The target is a peptidase M15A C-terminal domain-containing protein, and the chain shown may be just one domain of it. Its binding site spans an N-terminal helix, a neighbouring strand and the surrounding loops.

Target sequence: MNYTLMRFFEYLLYSNVHFSVTSARRTPEQNKAAGGVPNSQHLVGEAVDIKPYGSTSFSKLLEAIHFFSDNVSPFDQLIIYPTFIHVSFCSRNRRQVIDKRK

The starting design is an 85-residue minibinder: DDAIDLDIYVGIINFFNAVKNGGKALEAARRFSIEAADEPSRARLERLFARLMAAYRAGDLEAILAVIRENAPRQYEEFRRILEQ

A model of the two together, with the target as the first chain:
Amino acid sequence: MNYTLMRFFEYLLYSNVHFSVTSARRTPEQNKAAGGVPNSQHLVGEAVDIKPYGSTSFSKLLEAIHFFSDNVSPFDQLIIYPTFIHVSFCSRNRRQVIDKRK
Amino acid sequence: DDAIDLDIYVGIINFFNAVKNGGKALEAARRFSIEAADEPSRARLERLFARLMAAYRAGDLEAILAVIRENAPRQYEEFRRILEQ
Repeated sequence: MNYTLMRFFEYLLYSNVHFSVTSARRTPEQNKAAGGVPNSQHLVGEAVDIKPYGSTSFSKLLEAIHFFSDNVSPFDQLIIYPTFIHVSFCSRNRRQVIDKRK
Repeated sequence: DDAIDLDIYVGIINFFNAVKNGGKALEAARRFSIEAADEPSRARLERLFARLMAAYRAGDLEAILAVIRENAPRQYEEFRRILEQ
């Protein structure tokens, strides 16, 4: 288990945000079925897909992710989809943001 | 082996998040956790959620903590602090 990813979830659990993890580590078969690229960070357990729940807006969840990245440990990649968010952590720390909400 | 499985950890995370929202999303948390897991982990997640949901509905905090200790011994103290919050 990626240690920074565990710190991220701990941070979110102590925060006033509600979310669910909808994808985490994938097999090659699961990754292909989801449309993932061959070198997806889901294959190595570095990435998770999460979505907001209940009273938590999409933007509130994004604010929490950015706060963690800016103040605790930077994400490597953040991809914003229309209904969920992909976020990854590894030593690259790219702080890459890709917005696919079109 | 004391290392926690990612799928089991995700299940515990989704459970705690659902109970923070008054338990309304418990069945959805169960479904998302199982759907996110690979095939070998799904049966274990079914059993995990069966025990956690029964303990939650009974208001049995000790039963919840026992399940957490059994499945996430290295993370137990952290989850205990969260639950007692």

All structures and effects on binding described here are computed predictions, not measurements.

## Mutant 1: N17Q

Q: Does N17Q, in the binder's first helix, enhance binding to the target?

A: No, predicted binding is about the same, and the starting design stays. Like Asn17, Gln17 hydrogen-bonds to the backbone of target Phe19, while some of its packing shifts from target His18 to Leu13. The longer amide seems to do the same job.

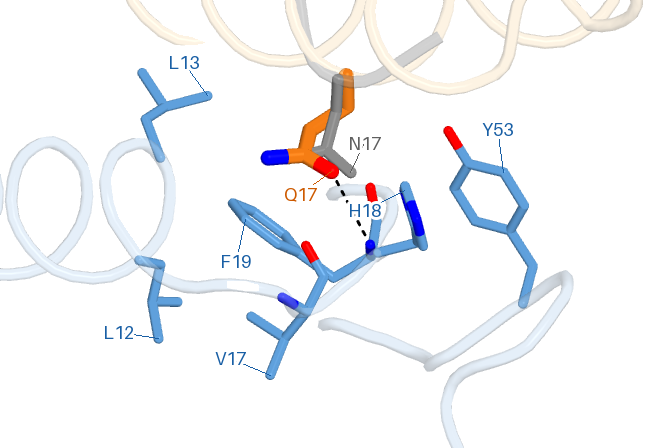
N17Q, with the old side chain gray, the new one orange, and target residues including Leu13, His18 and Phe19 blue. Here and below, any dashes link polar atoms that lie close in one sampled model; the description keeps to bonds found in a majority of the models.

## Mutant 2: I13E

Q: Is I13E an improvement or a regression over the starting design?

A: A large predicted regression, and it is dropped. Ile13, in the first helix, rests against target Phe9, Leu13 and Phe19. With glutamate there, the complex cannot be modelled reliably, probably because burying a charge in this hydrophobic patch is costly.

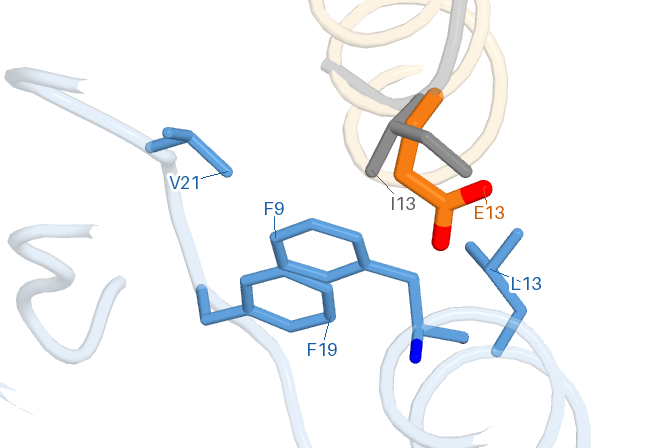
I13E laid onto the earlier design's pose, beside target Phe9, Leu13, Phe19 and Val21.

## Mutant 3: L6G and V10D

Q: Do L6G and V10D, both in the first helix, damage binding?

A: They do; predicted binding suffers badly, and neither is kept. Binder Leu6 lies against target Met1, Ala24 and Arg25, and binder Val10 against target Val21. The mutant has no dependable placement on the target. Glycine removes a hydrophobic side chain and aspartate brings charge to a nonpolar contact, so either or both could be responsible.

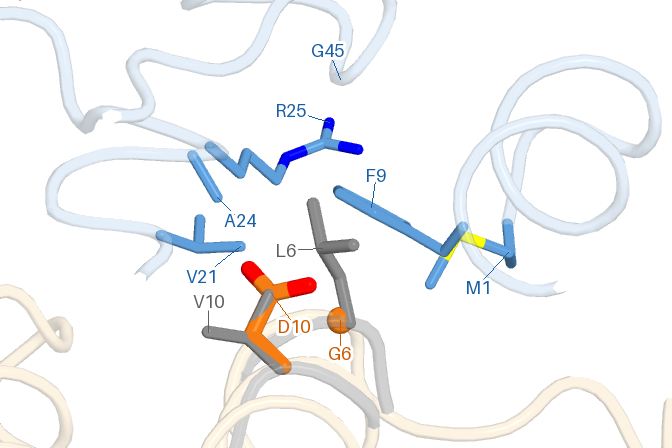
L6G and V10D laid onto the earlier design's pose, near target Met1, Val21, Ala24 and Arg25.

## Mutant 4: A37S

Q: Does A37S undermine what the starting design does well?

A: No, it keeps pace in the prediction, but is not adopted. This binder loop residue hydrogen-bonds to target Gln30 through its backbone, which serine does too. Binder Ile13 loses contact with target Leu13, and binder Lys20 loses bonds to the backbone of target Ser15 and Val17, at no evident cost.

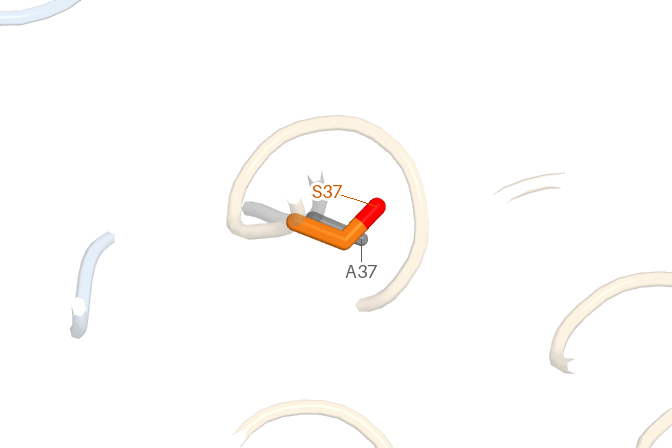
A37S, with no target residue close enough to be drawn.

## Mutant 5: F16T

Q: Would the F16T mutant outcompete the starting design for the target?

A: Yes, plausibly, and by a wide predicted margin, making it the best design so far. In the first helix, Phe16 only grazes target Leu13, whereas Thr16 settles against it. Binder Lys20 trades its bonds to the target backbone for one to target Asn16, and binder Ile13 leaves target Leu13. The smaller side chain may let the helix seat better, though these modest changes hardly explain so large a gain.

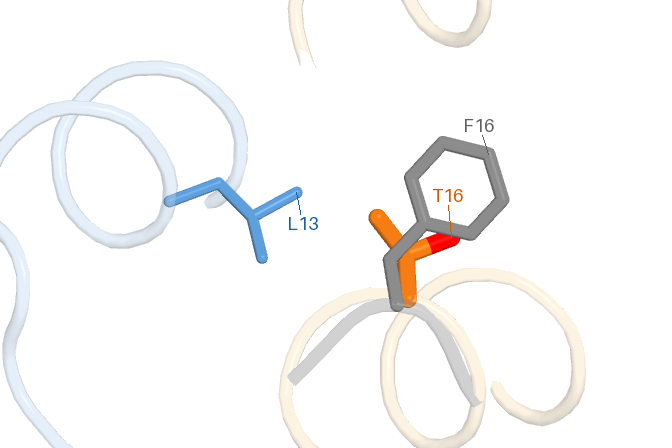
F16T beside target Leu13.

## Mutant 6: Q75F

Q: Does Q75F, in the fifth helix, enhance binding?

A: No, it reduces predicted binding, so Gln75 stays. The glutamine just brushes target Met6, while Phe75 lies against both Met1 and Met6. Binder Lys20 also switches its hydrogen bond from target Asn16 to the Ser15 backbone. Aromatic rings usually suit methionine, so the contacts leave this loss unexplained.

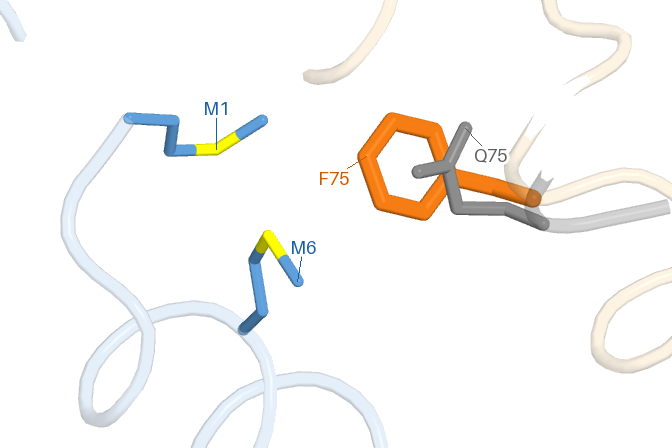
Q75F beside target Met1 and Met6.

## Mutant 7: F32R

Q: Is F32R, in the second helix, an improvement or a regression over the best design so far?

A: Neither; it is predicted to perform on par and is not adopted here. Phe32 covers target Ser20 and Thr22. Arg32 keeps the Thr22 contact and hydrogen-bonds to Ser20, but sits near the positive charge of target Lys51. The new bond and the repulsion may cancel.

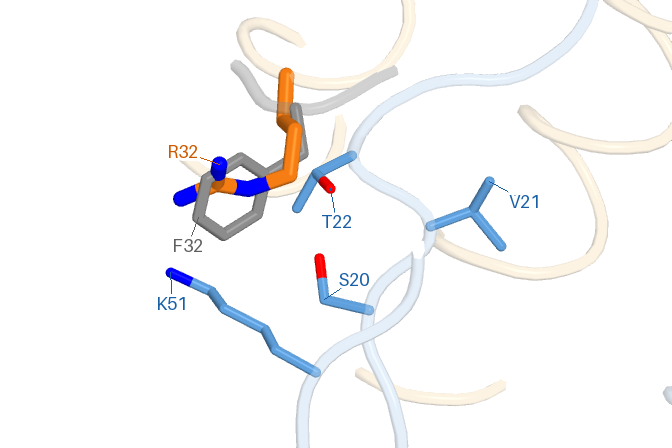
F32R with target Ser20, Thr22 and Lys51.

## Mutant 8: N17W

Q: Does N17W damage binding to the target?

A: It does; modelled binding suffers, and Asn17 stays. Trp17 spreads beyond target Leu13 and Phe19 to Asn16, Val17, His18 and Tyr53, but bonds to the backbone of Val17 instead of Phe19. Contacts shift elsewhere too, with binder Thr16 losing target Leu13. The broader surface apparently fails to repay the lost bond and altered fit.

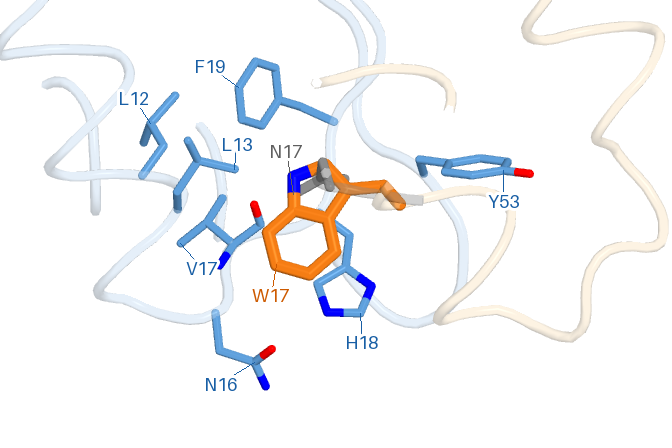
N17W among target Leu13, Val17, His18, Phe19 and Tyr53.

## Mutant 9: A25G and F32R

Q: Do A25G and F32R together undermine the best design so far?

A: No, they are predicted to build on it, and both are carried forward. In a binder loop, Ala25 leans on target Tyr53. Gly25 makes little contact, but the backbone of its neighbour Lys24 now hydrogen-bonds to that tyrosine. Binder Arg32 again bonds to target Ser20, near Lys51. Since F32R alone is neutral, the gain points to A25G, by itself or in concert with the arginine. Glycine may free the loop to turn its backbone toward the target.

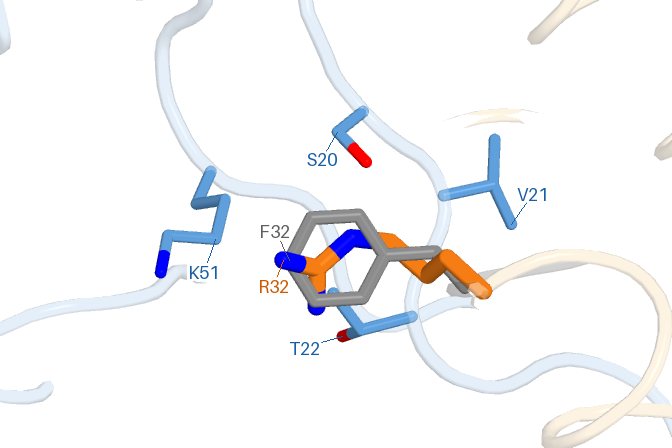
F32R beside target Ser20, Val21, Thr22 and Lys51.

## Mutant 10: L6F

Q: Would the L6F mutant outcompete the best design so far?

A: Plausibly not; they look evenly matched in the prediction, and Leu6 stays. Phe6 keeps leucine's contacts with target Ala24 and Arg25 and adds Met1 and Leu5. There seems to be room for a ring, but little reward for it.

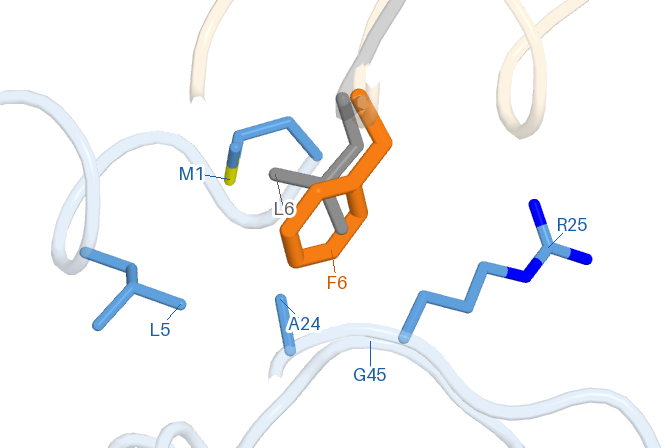
L6F with target Met1, Leu5, Ala24 and Arg25.

## Mutant 11: A36I

Q: Does A36I, in the second helix, enhance binding?

A: Yes, it enhances predicted binding and joins the best design so far. Ala36 only skims target Thr22, Ser23, Arg25 and Gln30. Ile36 rests on target Val21 and Thr22, and its backbone hydrogen-bonds to Gln30. The branched hydrophobic side chain probably fills space over the strand that alanine leaves open.

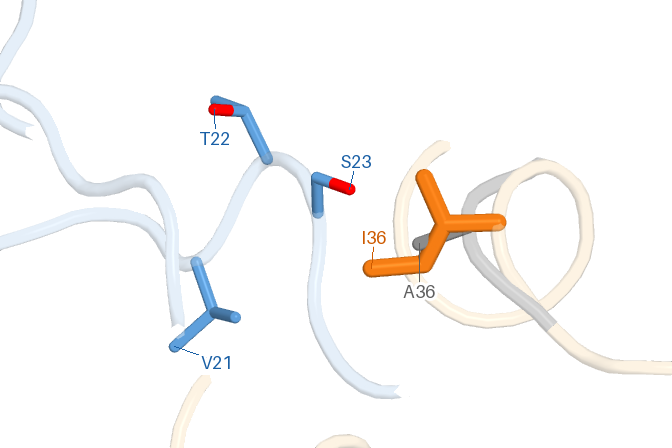
A36I beside target Val21, Thr22 and Ser23.

## Mutant 12: L6F alongside Ile36

Q: With binder Ile36 in place, is L6F an improvement or a regression?

A: Neither; predicted binding is again on par, and Leu6 remains. Here leucine contacts target Arg25, while phenylalanine also reaches Met1, Leu5 and Ala24. Elsewhere, binder Gln75 loses target Met6. Two neutral results suggest that leucine is already large enough.

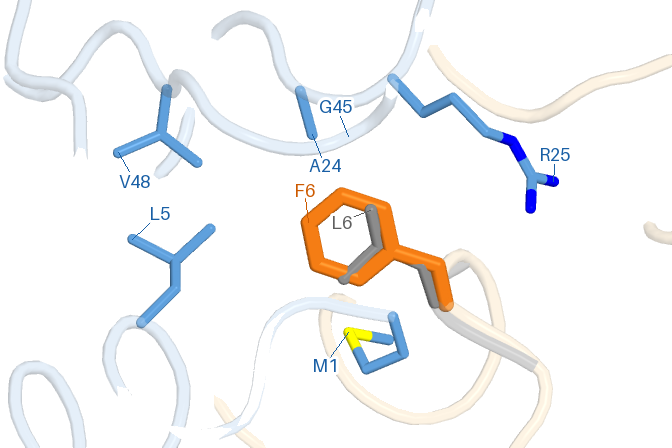
L6F near target Met1, Leu5, Ala24, Arg25 and Val48.

## Mutant 13: E78H and Q85W

Q: Do E78H, in the fifth helix, and Q85W, at the C-terminus, damage binding?

A: They do; computed binding suffers, and both are dropped. His78 keeps glutamate's contact with target Glu10 and adds a hydrogen bond to it. Gln85 touches target Tyr14 and bonds to its backbone, whereas Trp85 finds no lasting partner. Losing that terminal attachment is a plausible cause, but neither mutation is tested alone, and the first helix also loses contacts.

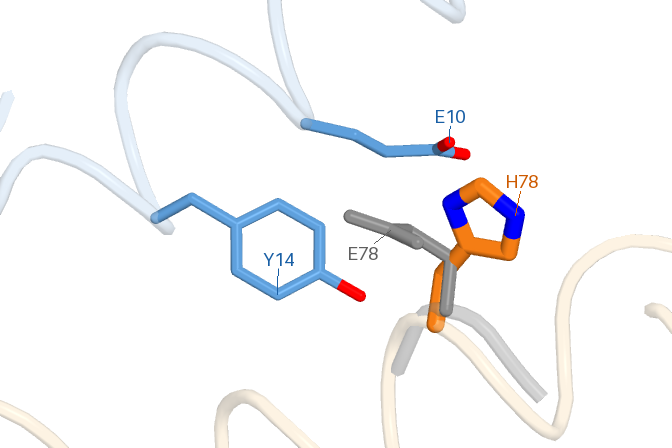
E78H with target Glu10 and Tyr14.

## Mutant 14: N21E and D38P

Q: Do N21E and D38P undermine what the best design so far does well?

A: No, the prediction has them building on it, and both are kept. At the end of the first helix, Asn21 bonds to target His18 and touches Tyr53. Glu21 retains these contacts and extends to target Gly54 and Ser55, hydrogen-bonding to the serine's side chain and backbone. In a binder loop, Pro38 keeps aspartate's contact with target Thr27 and adds Arg25. Glutamate's reach and proline's rigidity may both help, but their shares cannot be separated.

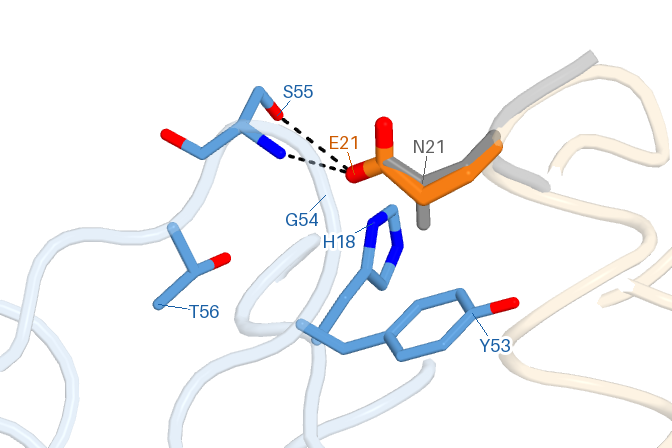
N21E with target His18, Tyr53, Gly54 and Ser55.

## Mutant 15: L6Y and I82V

Q: Would a mutant with L6Y and I82V outcompete the best design so far?

A: Plausibly not; predicted binding is evenly matched, so neither is adopted. Tyr6 exchanges leucine's contacts with target Met1 and Gly45 for Leu5 and Arg25. In the fifth helix, Val82 holds target Leu13 and Tyr14 but loses isoleucine's contact with Glu10. Both positions still offer hydrophobic surface, which may be enough.

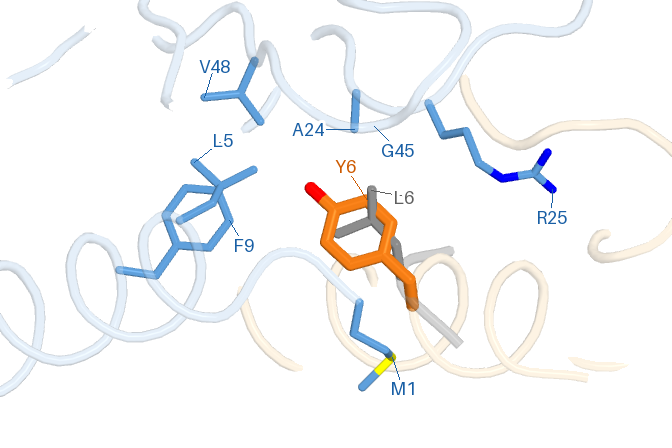
L6Y near target Met1, Leu5, Arg25 and Gly45.

## Mutant 16: N17Y

Q: Does N17Y enhance binding to the target?

A: No, it sharply reduces predicted binding and is dropped. Tyr17 keeps asparagine's contacts with target Leu13, His18 and Phe19 and adds Tyr53, but its hydrogen bond moves from the Phe19 backbone to that of Val17. Binder Tyr9 also loses its hold on target Met6. Both aromatic replacements forfeit the Phe19 bond and fare worse, while glutamine keeps it and holds level, suggesting that this spot suits a slim amide.

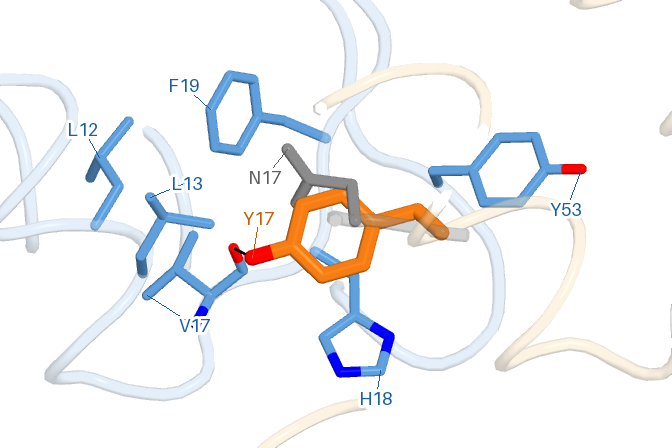
N17Y among target Leu13, Val17, His18, Phe19 and Tyr53.

## Mutant 17: E21R and R81F

Q: Is E21R with R81F an improvement or a regression?

A: A predicted regression, and neither is kept. Arg21 still touches target His18, Tyr53 and Gly54 but lacks glutamate's hydrogen bonds to His18 and Ser55. In the fifth helix, Phe81 lies against target Tyr14 as Arg81 does. Losing the hydrogen-bond acceptor at binder position 21 seems the likelier cause, though the pair leaves this unproven.

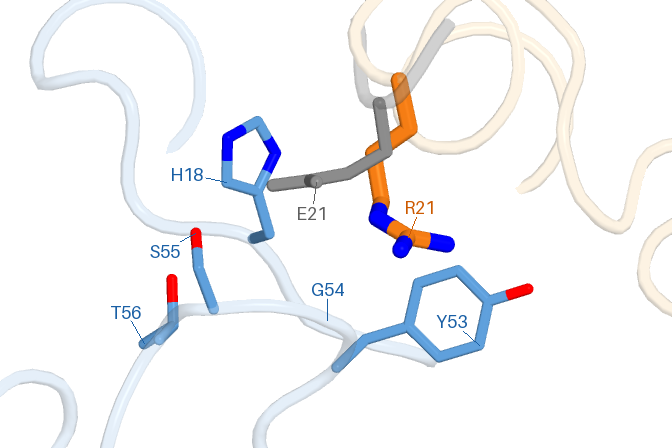
E21R with target His18, Tyr53, Gly54 and Ser55.

## Mutant 18: K20L

Q: Does K20L, in the first helix, damage binding?

A: It doesn't; predicted binding is stable, though Lys20 is retained. Leu20 preserves the packing against target Leu13 and His18 but gives up the hydrogen bond to Asn16. That bond may be dispensable, or offset by a new one from binder Gln85 to the backbone of target Leu13.

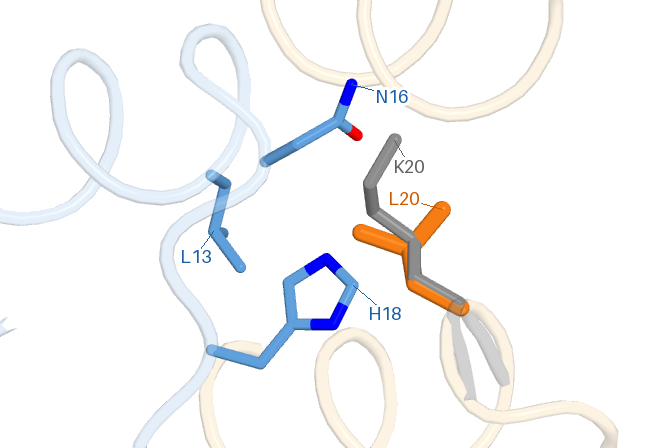
K20L beside target Leu13, Asn16 and His18.

## The best design overall

Mutant 14 ranks highest, with far better predicted binding than the start and a confidently modelled interface. It carries F16T, N21E, A25G, F32R, A36I and D38P.

Final sequence: DDAIDLDIYVGIINFTNAVKEGGKGLEAARRRSIEIAPEPSRARLERLFARLMAAYRAGDLEAILAVIRENAPRQYEEFRRILEQ

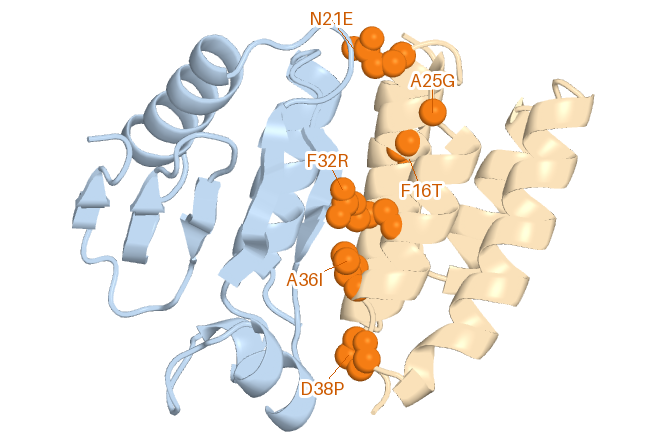
The whole final complex, with the target pale blue, the binder pale orange and side chains that differ from the start as orange spheres.

## What this target wants from a binder

The predictions favor an interface built around the binder's first helix. Its nonpolar part sets Ile13 against target Phe9 and Phe19, with Val10 on target Val21 and leucine or an aromatic residue at binder position 6. Further along, they favor threonine over phenylalanine at 16, an amide at 17 that bonds to the backbone of target Phe19, and probably glutamate at 21 to reach target His18 and Ser55.

Outside that helix, they favor a flexible glycine at binder position 25 near target Tyr53, and isoleucine at 36 over target Val21 and Thr22. Binder Pro38 and Gln85 also belong to the preferred design, though their evidence comes only from paired mutations. Binder positions 20, 32 and 37 tolerate the alternatives tried.

The predictions disfavor a charge at binder position 13, stripping the hydrophobic side chains from 6 and 10 together, and aromatic rings at 17 or 75. Touching more of the target does not by itself improve predicted binding, especially when the added bulk displaces a hydrogen bond to the target's strand.